# Side-chain replacements in a minibinder against an NlpC/P60 domain protein

The surface covered by this 65-residue helical binder lies on an NlpC/P60 domain-containing protein from Bacillota. It spans strands, loops and a helix, and mixes hydrophobic side chains and histidines with lysines and arginines. All structures and binding effects described here were computed, and none was measured.

Target sequence: MDQNEYKEKIETLIKKFKNVPFVHNGRSLEKGVDCLGFVVLFYKEFGIEVPDNDGKPIEKNWFKKDPERYIRGIQSLGKKAVSINELQPLDLVYFAISHNIITHTGIMIDNKRFVHMSPKSGFLVSKLERHWKRRFRGGIRLI

Starting binder sequence: PTEAERELDQIRRDYENGIGTDPETIARKLRDHHRKFGPYPEDDAQFIRFFFAYTAEWLDAILAQ

Backbone model:
């Protein structure tokens, strides 16, 4: 896919997801998505299959009992790690928000910005700078 | 990190250590931070909404209502 085609498709998808509400365990553009649901549906638009590997609800406080659950799922993709300086559109990025535990992910849309879902704020476009950069823990190239 | 970033992180660390965890206290600390270091650049405001909404939200938004 040429760079202009990626750019136009990303812009179209941002418009599609912009008003989708956050719904815990949601997998539908009409009803809503959670963080994983967003990642699954967004990548599906590019023919990239990301395992939705639990089919089960994510329990509250999972990070207290299984703090490596998120990073284990990311590592199971078996794809190459990407450094912050090598990030490209469609790279998956992940963050440790607090307690040094990976609890959040997003998808790069250029070499500086990523899209993600927040329980309170909904769909966000954020720059990988300052606060986000300090909490960045890695990237994965899926294509 | 800047002084504004260090003081913001301290508000979060106090919360994580069980100090002043009620919403009114968090709101007051963030208002005071904004008074001292504001107005925030848009990207910082976005992050702060995420960061503290997520923190308070783990009691609210994770729980089934």
């Amino acid at each position: 896919m040429d760079q202009n085609e990626y750019k136009e498709k990303i812009e179209t998808l941002i418009k599609k997801f912009k008003n989708v509400p956050f719904v815990h365990n949601g997998r539908s553009l009409e009803k809503g998505v959670d963080c994983l649901g967003f990642v699954v549906l967004f990548y599906k638009e590019f023919g990239i299959e990301v395992p939705d590997n639990d089919g089960k609800p994510i329990e509250k406080n999972w990070f207290k009992k299984d703090p490596e659950r998120y990073i284990r799922g990311i590592q199971s993709l078996g794809k190459k790690a990407v450094s912050i300086n090598e990030l490209q559109p469609l790279d998956l990025v992940y963050f440790a928000i607090s307690h040094n535990i990976i609890t959040h992910t997003g998808i790069m849309i250029d070499n500086k910005r990523f899209v993600h879902m927040s329980p309170k704020s909904g769909f966000l476009v954020s720059k990988l700078e300052r606060h986000w950069k300090r909490r960045f823990r890695g990237g994965i190239r899926l294509i | 990190p800047t002084e504004a970033e260090r003081e913001l992180d301290q508000i979060r660390r106090d919360y994580e250590n069980g100090i002043g965890t009620d919403p009114e206290t968090i709101a007051r600390k963030l208002r005071d931070h904004h008074r001292k270091f504001g107005p925030y650049p848009e990207d910082d405001a976005q992050f702060i909404r995420f960061f503290f909404a997520y923190t308070a939200e783990w009691l609210d938004a994770i729980l089934a209502q």

In the starting model, the binder's third helix lay against the target's strands and helix, while its first helix reached toward target arginines. Each step tested a binder replacement against the working design, the best variant up to that point.

## Step 1: A53G

A53G left predicted binding about the same. Ala53, in the loop after helix 3, had rested against target Lys120, which glycine only grazed. Nearby contacts were traded: binder Arg49 gained a backbone hydrogen bond to target Ser121, for example, while binder Tyr54 left target Pro119. The working design kept alanine.

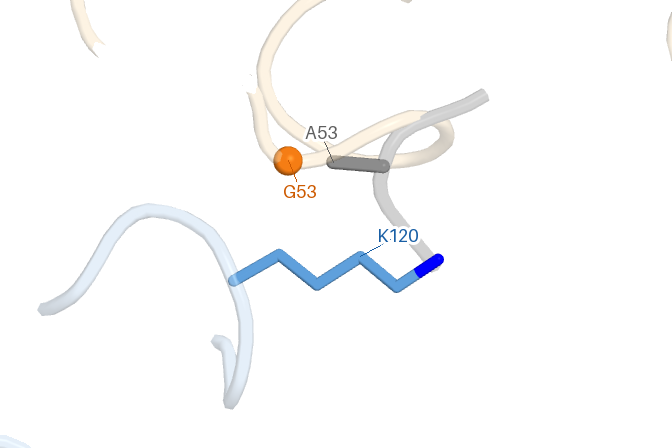
A53G beside target Lys120, with the old side chain in gray, the new residue in orange and the target in blue. Throughout, dashed lines are the polar contacts of just the one model drawn; the text goes by what most predictions agree on, which may be fewer bonds.

## Step 2: F50D

With F50D, the modelled interaction got weaker. Phe50, on helix 3, had nestled among target Ile97, His104, His116, Ser118 and Trp132. The aspartate variant could not be placed reliably, so its contacts are unknown, but burying a charge there would probably be costly.

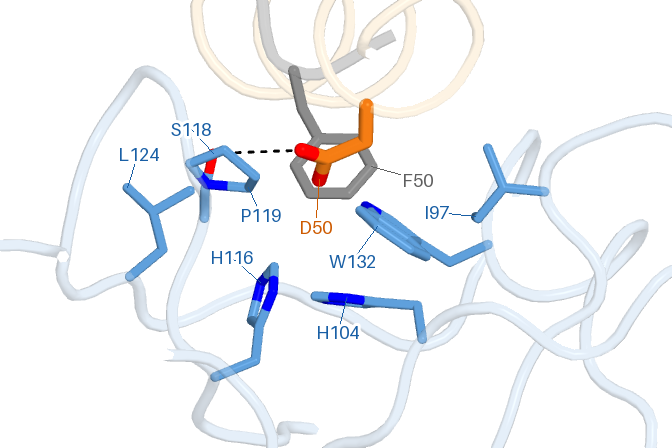
F50D amid target Ile97, His104, His116, Ser118 and Trp132.

## Step 3: R12F

R12F was predicted to strengthen binding and entered the working design. On helix 1, arginine's hydrogen bond to target Ser98 gave way to light contact with target His131 and Arg135. The binder shifted, bringing its Leu8 against His131 and its Glu5 into a salt bridge with target Arg134. Removing a positive charge near target arginines may have mattered more than adding the ring.

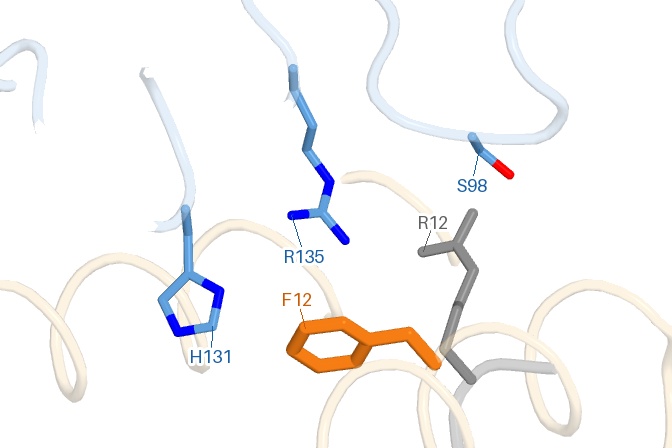
R12F with target Ser98, His131 and Arg135.

## Step 4: A53G

When A53G was made alongside Phe12, the modelled interface improved, and glycine was carried forward. It again only brushed target Lys120, but the binder moved: Phe12 settled on target His131, and Glu16 paired with target Arg135. Binder Glu5 and Asp9 lost their bridges to target Arg134 and Arg135, respectively. A replacement's effect can evidently depend on the rest of the sequence.

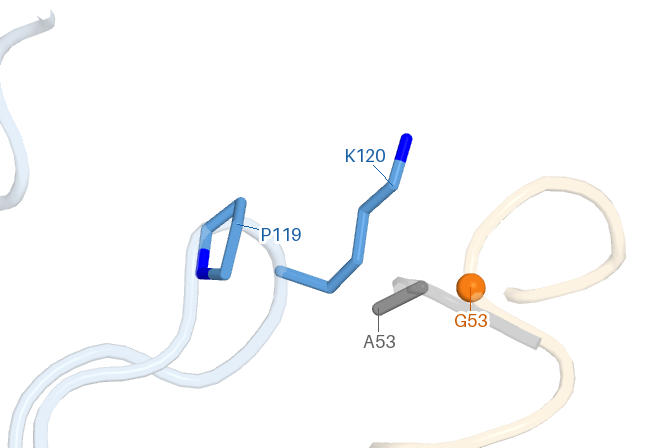
A53G near target Pro119 and Lys120.

## Step 5: E16L

The E16L variant was predicted to bind more weakly. Leucine, on helix 1, touched target Ser98 and made a backbone hydrogen bond to His99, but could not keep glutamate's salt bridge to Arg135. Binder Asp43 also lost its bridge to target Lys127. The new contacts apparently did not repay the lost charge pairs.

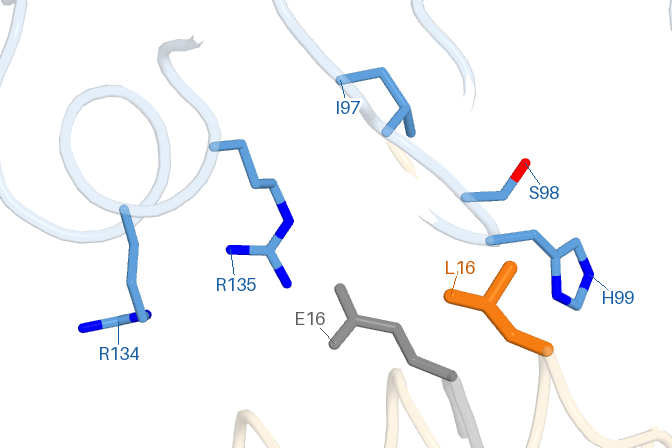
E16L facing target Ser98, His99 and Arg135.

## Step 6: F47I

The modelled interface deteriorated sharply with F47I. Phe47, on helix 3, had spanned target His131, Trp132 and Arg135, whereas isoleucine no longer reached the arginine. A flat ring can lie against both aromatic and arginine side chains, which a shorter, branched group probably could not imitate.

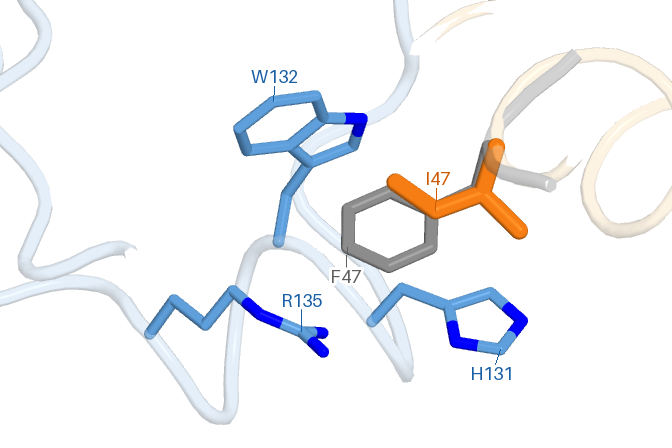
F47I against target His131, Trp132 and Arg135.

## Step 7: F50S

F50S was predicted to weaken binding greatly. Of the target residues that had surrounded the ring, serine reached only Trp132, and binder Asp43 lost its bridge to target Lys127. The small polar side chain likely left the pocket mostly empty.

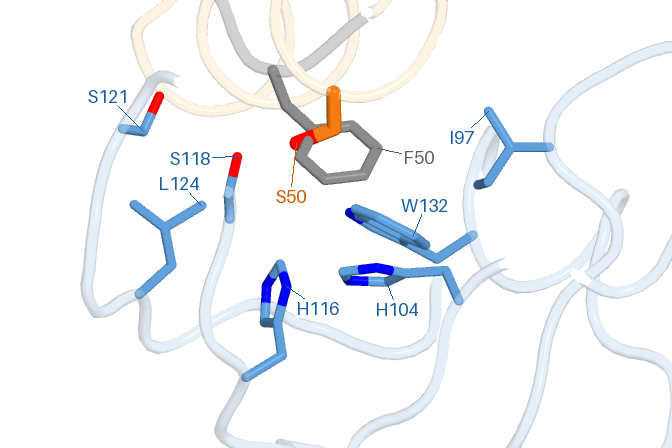
F50S with target Ile97, His104, His116, Ser118 and Trp132.

## Step 8: F12L

F12L was roughly equivalent by the score, so phenylalanine stayed. Where the ring had leaned on target His131, leucine only skimmed His131 and Arg135. This suggests that position 12 did not specifically need an aromatic side chain.

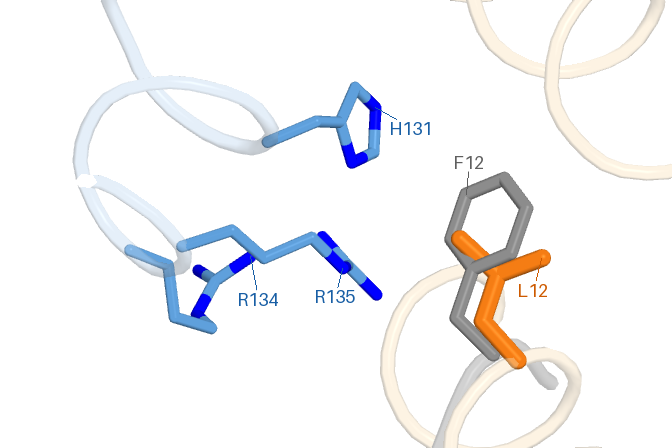
F12L near target His131, Arg134 and Arg135.

## Step 9: F50M

The modelled interaction became much weaker with F50M. Methionine retained target His104, Ser118 and Trp132 but missed Ile97 and His116, and binder Glu16 and Asp43 lost their salt bridges. Hydrophobicity alone seemed insufficient, as though the pocket required the ring's breadth and rigidity.

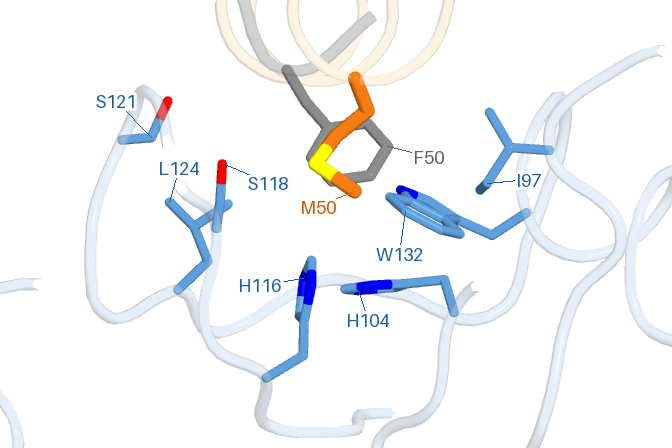
F50M among target Ile97, His104, His116, Ser118 and Trp132.

## Step 10: E5Y

E5Y was inferior by the score. Tyrosine, early in helix 1, lay against target Arg130 and His131 but gave up glutamate's salt bridge to Arg130. Binder Arg13 also came near target Arg134, another positive charge. Either electrostatic change could have contributed.

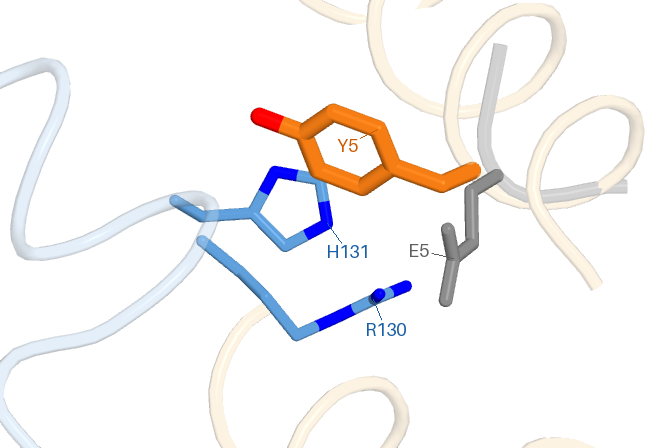
E5Y beside target Arg130 and His131.

## Step 11: F51W

With F51W, the binder was predicted to bind far more weakly. Tryptophan preserved this helix 3 position's contact with target Ile97 and added Ser98, while binder Asp43 lost its pairing with target Lys127. The larger ring may have disturbed the seating of the helix despite touching more of the target.

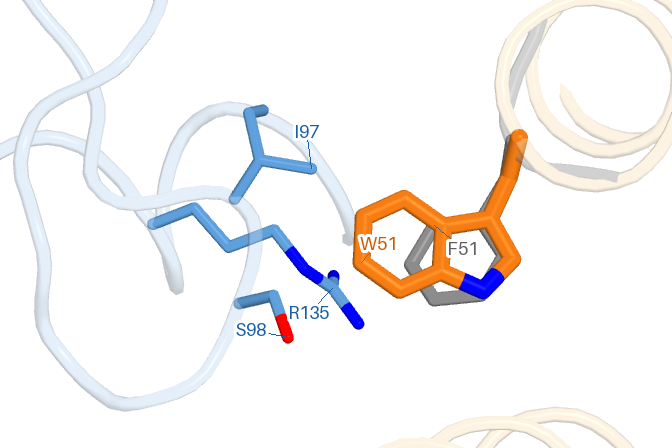
F51W with target Ile97, Ser98 and Arg135.

## Step 12: G53Y

G53Y made the modelled interface deteriorate markedly. Tyrosine pressed against target Pro119 and Lys120, where glycine had made little contact, and the binder shifted. Its Asp43 lost the bridge to target Lys127, and its Gln46 lost a hydrogen bond to the backbone of target Val125. Bulk in this loop plausibly levered helix 3 out of position.

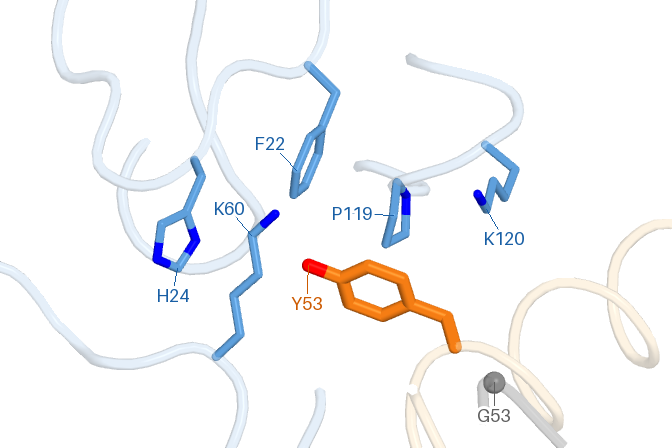
G53Y near target Pro119 and Lys120, with the old binder overlaid on the new pose.

## Step 13: E16V

E16V weakened the modelled interaction. Like leucine, valine exchanged the salt bridge with target Arg135 for contact with Ser98, and binder Asp43 again lost its bridge. Similar results from both nonpolar replacements point to the value of a negative charge here.

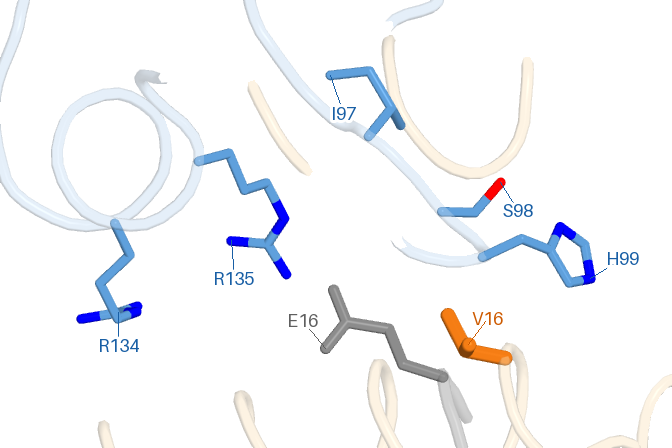
E16V facing target Ser98, His99 and Arg135.

## Step 14: E5W

Predicted binding was essentially unchanged by E5W, and glutamate was retained. Like tyrosine, tryptophan lay on target Arg130 and His131 without a salt bridge, and binder Arg13 approached target Arg134. This time binder Asp9 and Arg13 also packed against Arg134, which, together with the broader ring, may have offset the loss.

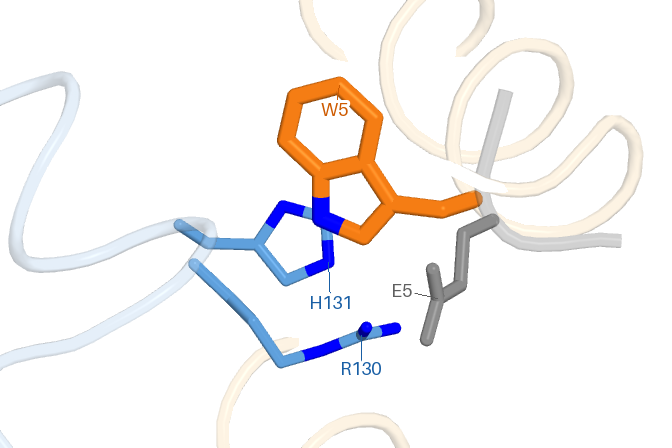
E5W beside target Arg130 and His131.

## Step 15: F51S

F51S came out about level by the score and was not adopted. Serine lost phenylalanine's contact with target Ile97 and found no lasting partner. That contact therefore appeared dispensable, with position 51 tolerating a smaller side chain much better than a larger one.

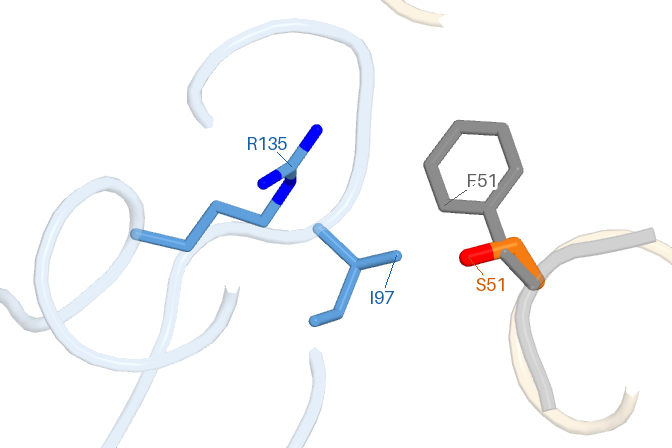
F51S near target Ile97 and Arg135.

## Step 16: D9H

D9H was predicted to weaken binding. In the working design, Asp9 on helix 1 formed a salt bridge with target Arg130. Histidine rested on target Arg134 instead, and binder Phe12 slipped off target His131. A mostly neutral ring was probably a poor substitute for an acid among these arginines.

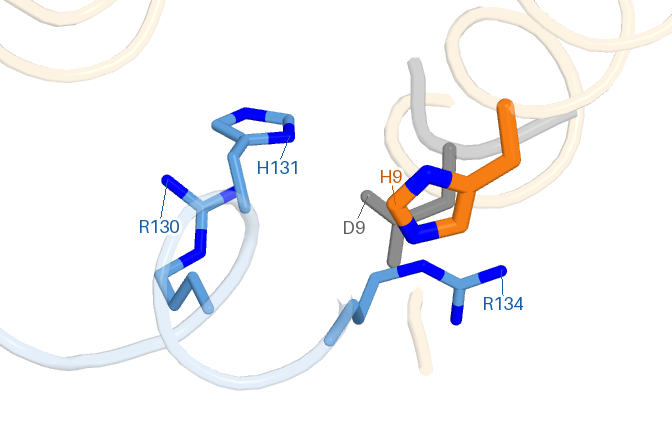
D9H with target Arg130, His131 and Arg134.

## Step 17: W58E

The W58E variant was predicted to bind more tightly and became the working design. Trp58, on helix 4, had made no consistent contact with the target, whereas glutamate formed a salt bridge with target Lys120. This added charge pair is the simplest explanation for the gain.

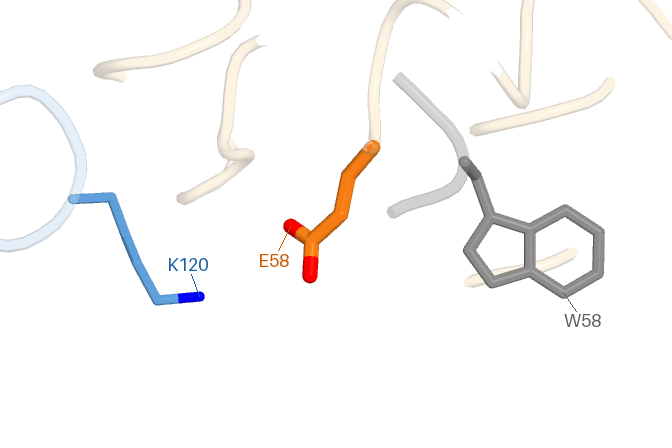
W58E and target Lys120, with the old binder overlaid on the new pose.

## Step 18: N17K

N17K made no appreciable difference to the modelled interaction, and asparagine stayed. Neither side chain engaged the target steadily from this helix 1 position, which probably explains the indifference.

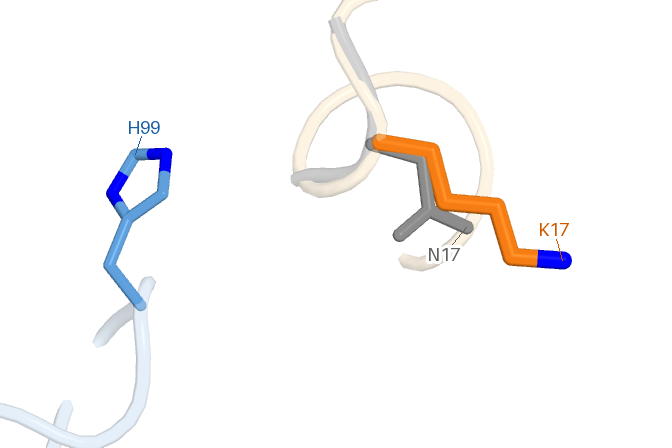
N17K with target His99.

## The design with R12F+A53G+W58E

The best design overall carried R12F+A53G+W58E. It was predicted to bind far more tightly than the starting binder, and its interface was modelled with confidence.

Final binder sequence: PTEAERELDQIFRDYENGIGTDPETIARKLRDHHRKFGPYPEDDAQFIRFFFGYTAEELDAILAQ

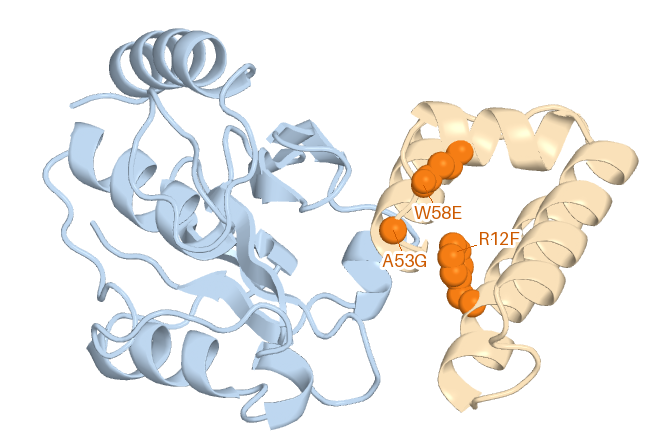
The whole final complex, with the target in pale blue, the binder in pale orange and side chains that differ from the start as orange spheres.

## What this target wants from a binder

The predictions favored phenylalanine at binder positions 47 and 50, the first lying across target His131, Trp132 and Arg135, the second filling the pocket between Ile97 and Trp132. Even hydrophobic substitutes fared much worse.

Around this core, they favored acids facing the target's positive charges: binder Asp9 near Arg130 and Arg134, Glu16 near Arg135, and Glu58 near Lys120. Binder Glu5 could give way to tryptophan, though tyrosine carried a cost. The bridge from binder Asp43 to target Lys127 vanished in many inferior variants, but was never tested alone.

Binder position 12 suited a nonpolar side chain, either phenylalanine or leucine, and glycine was preferred at 53 once Phe12 was present. The models argued against arginine at 12, nonpolar residues at 16, and extra bulk at 51 or 53, even where that bulk added contacts.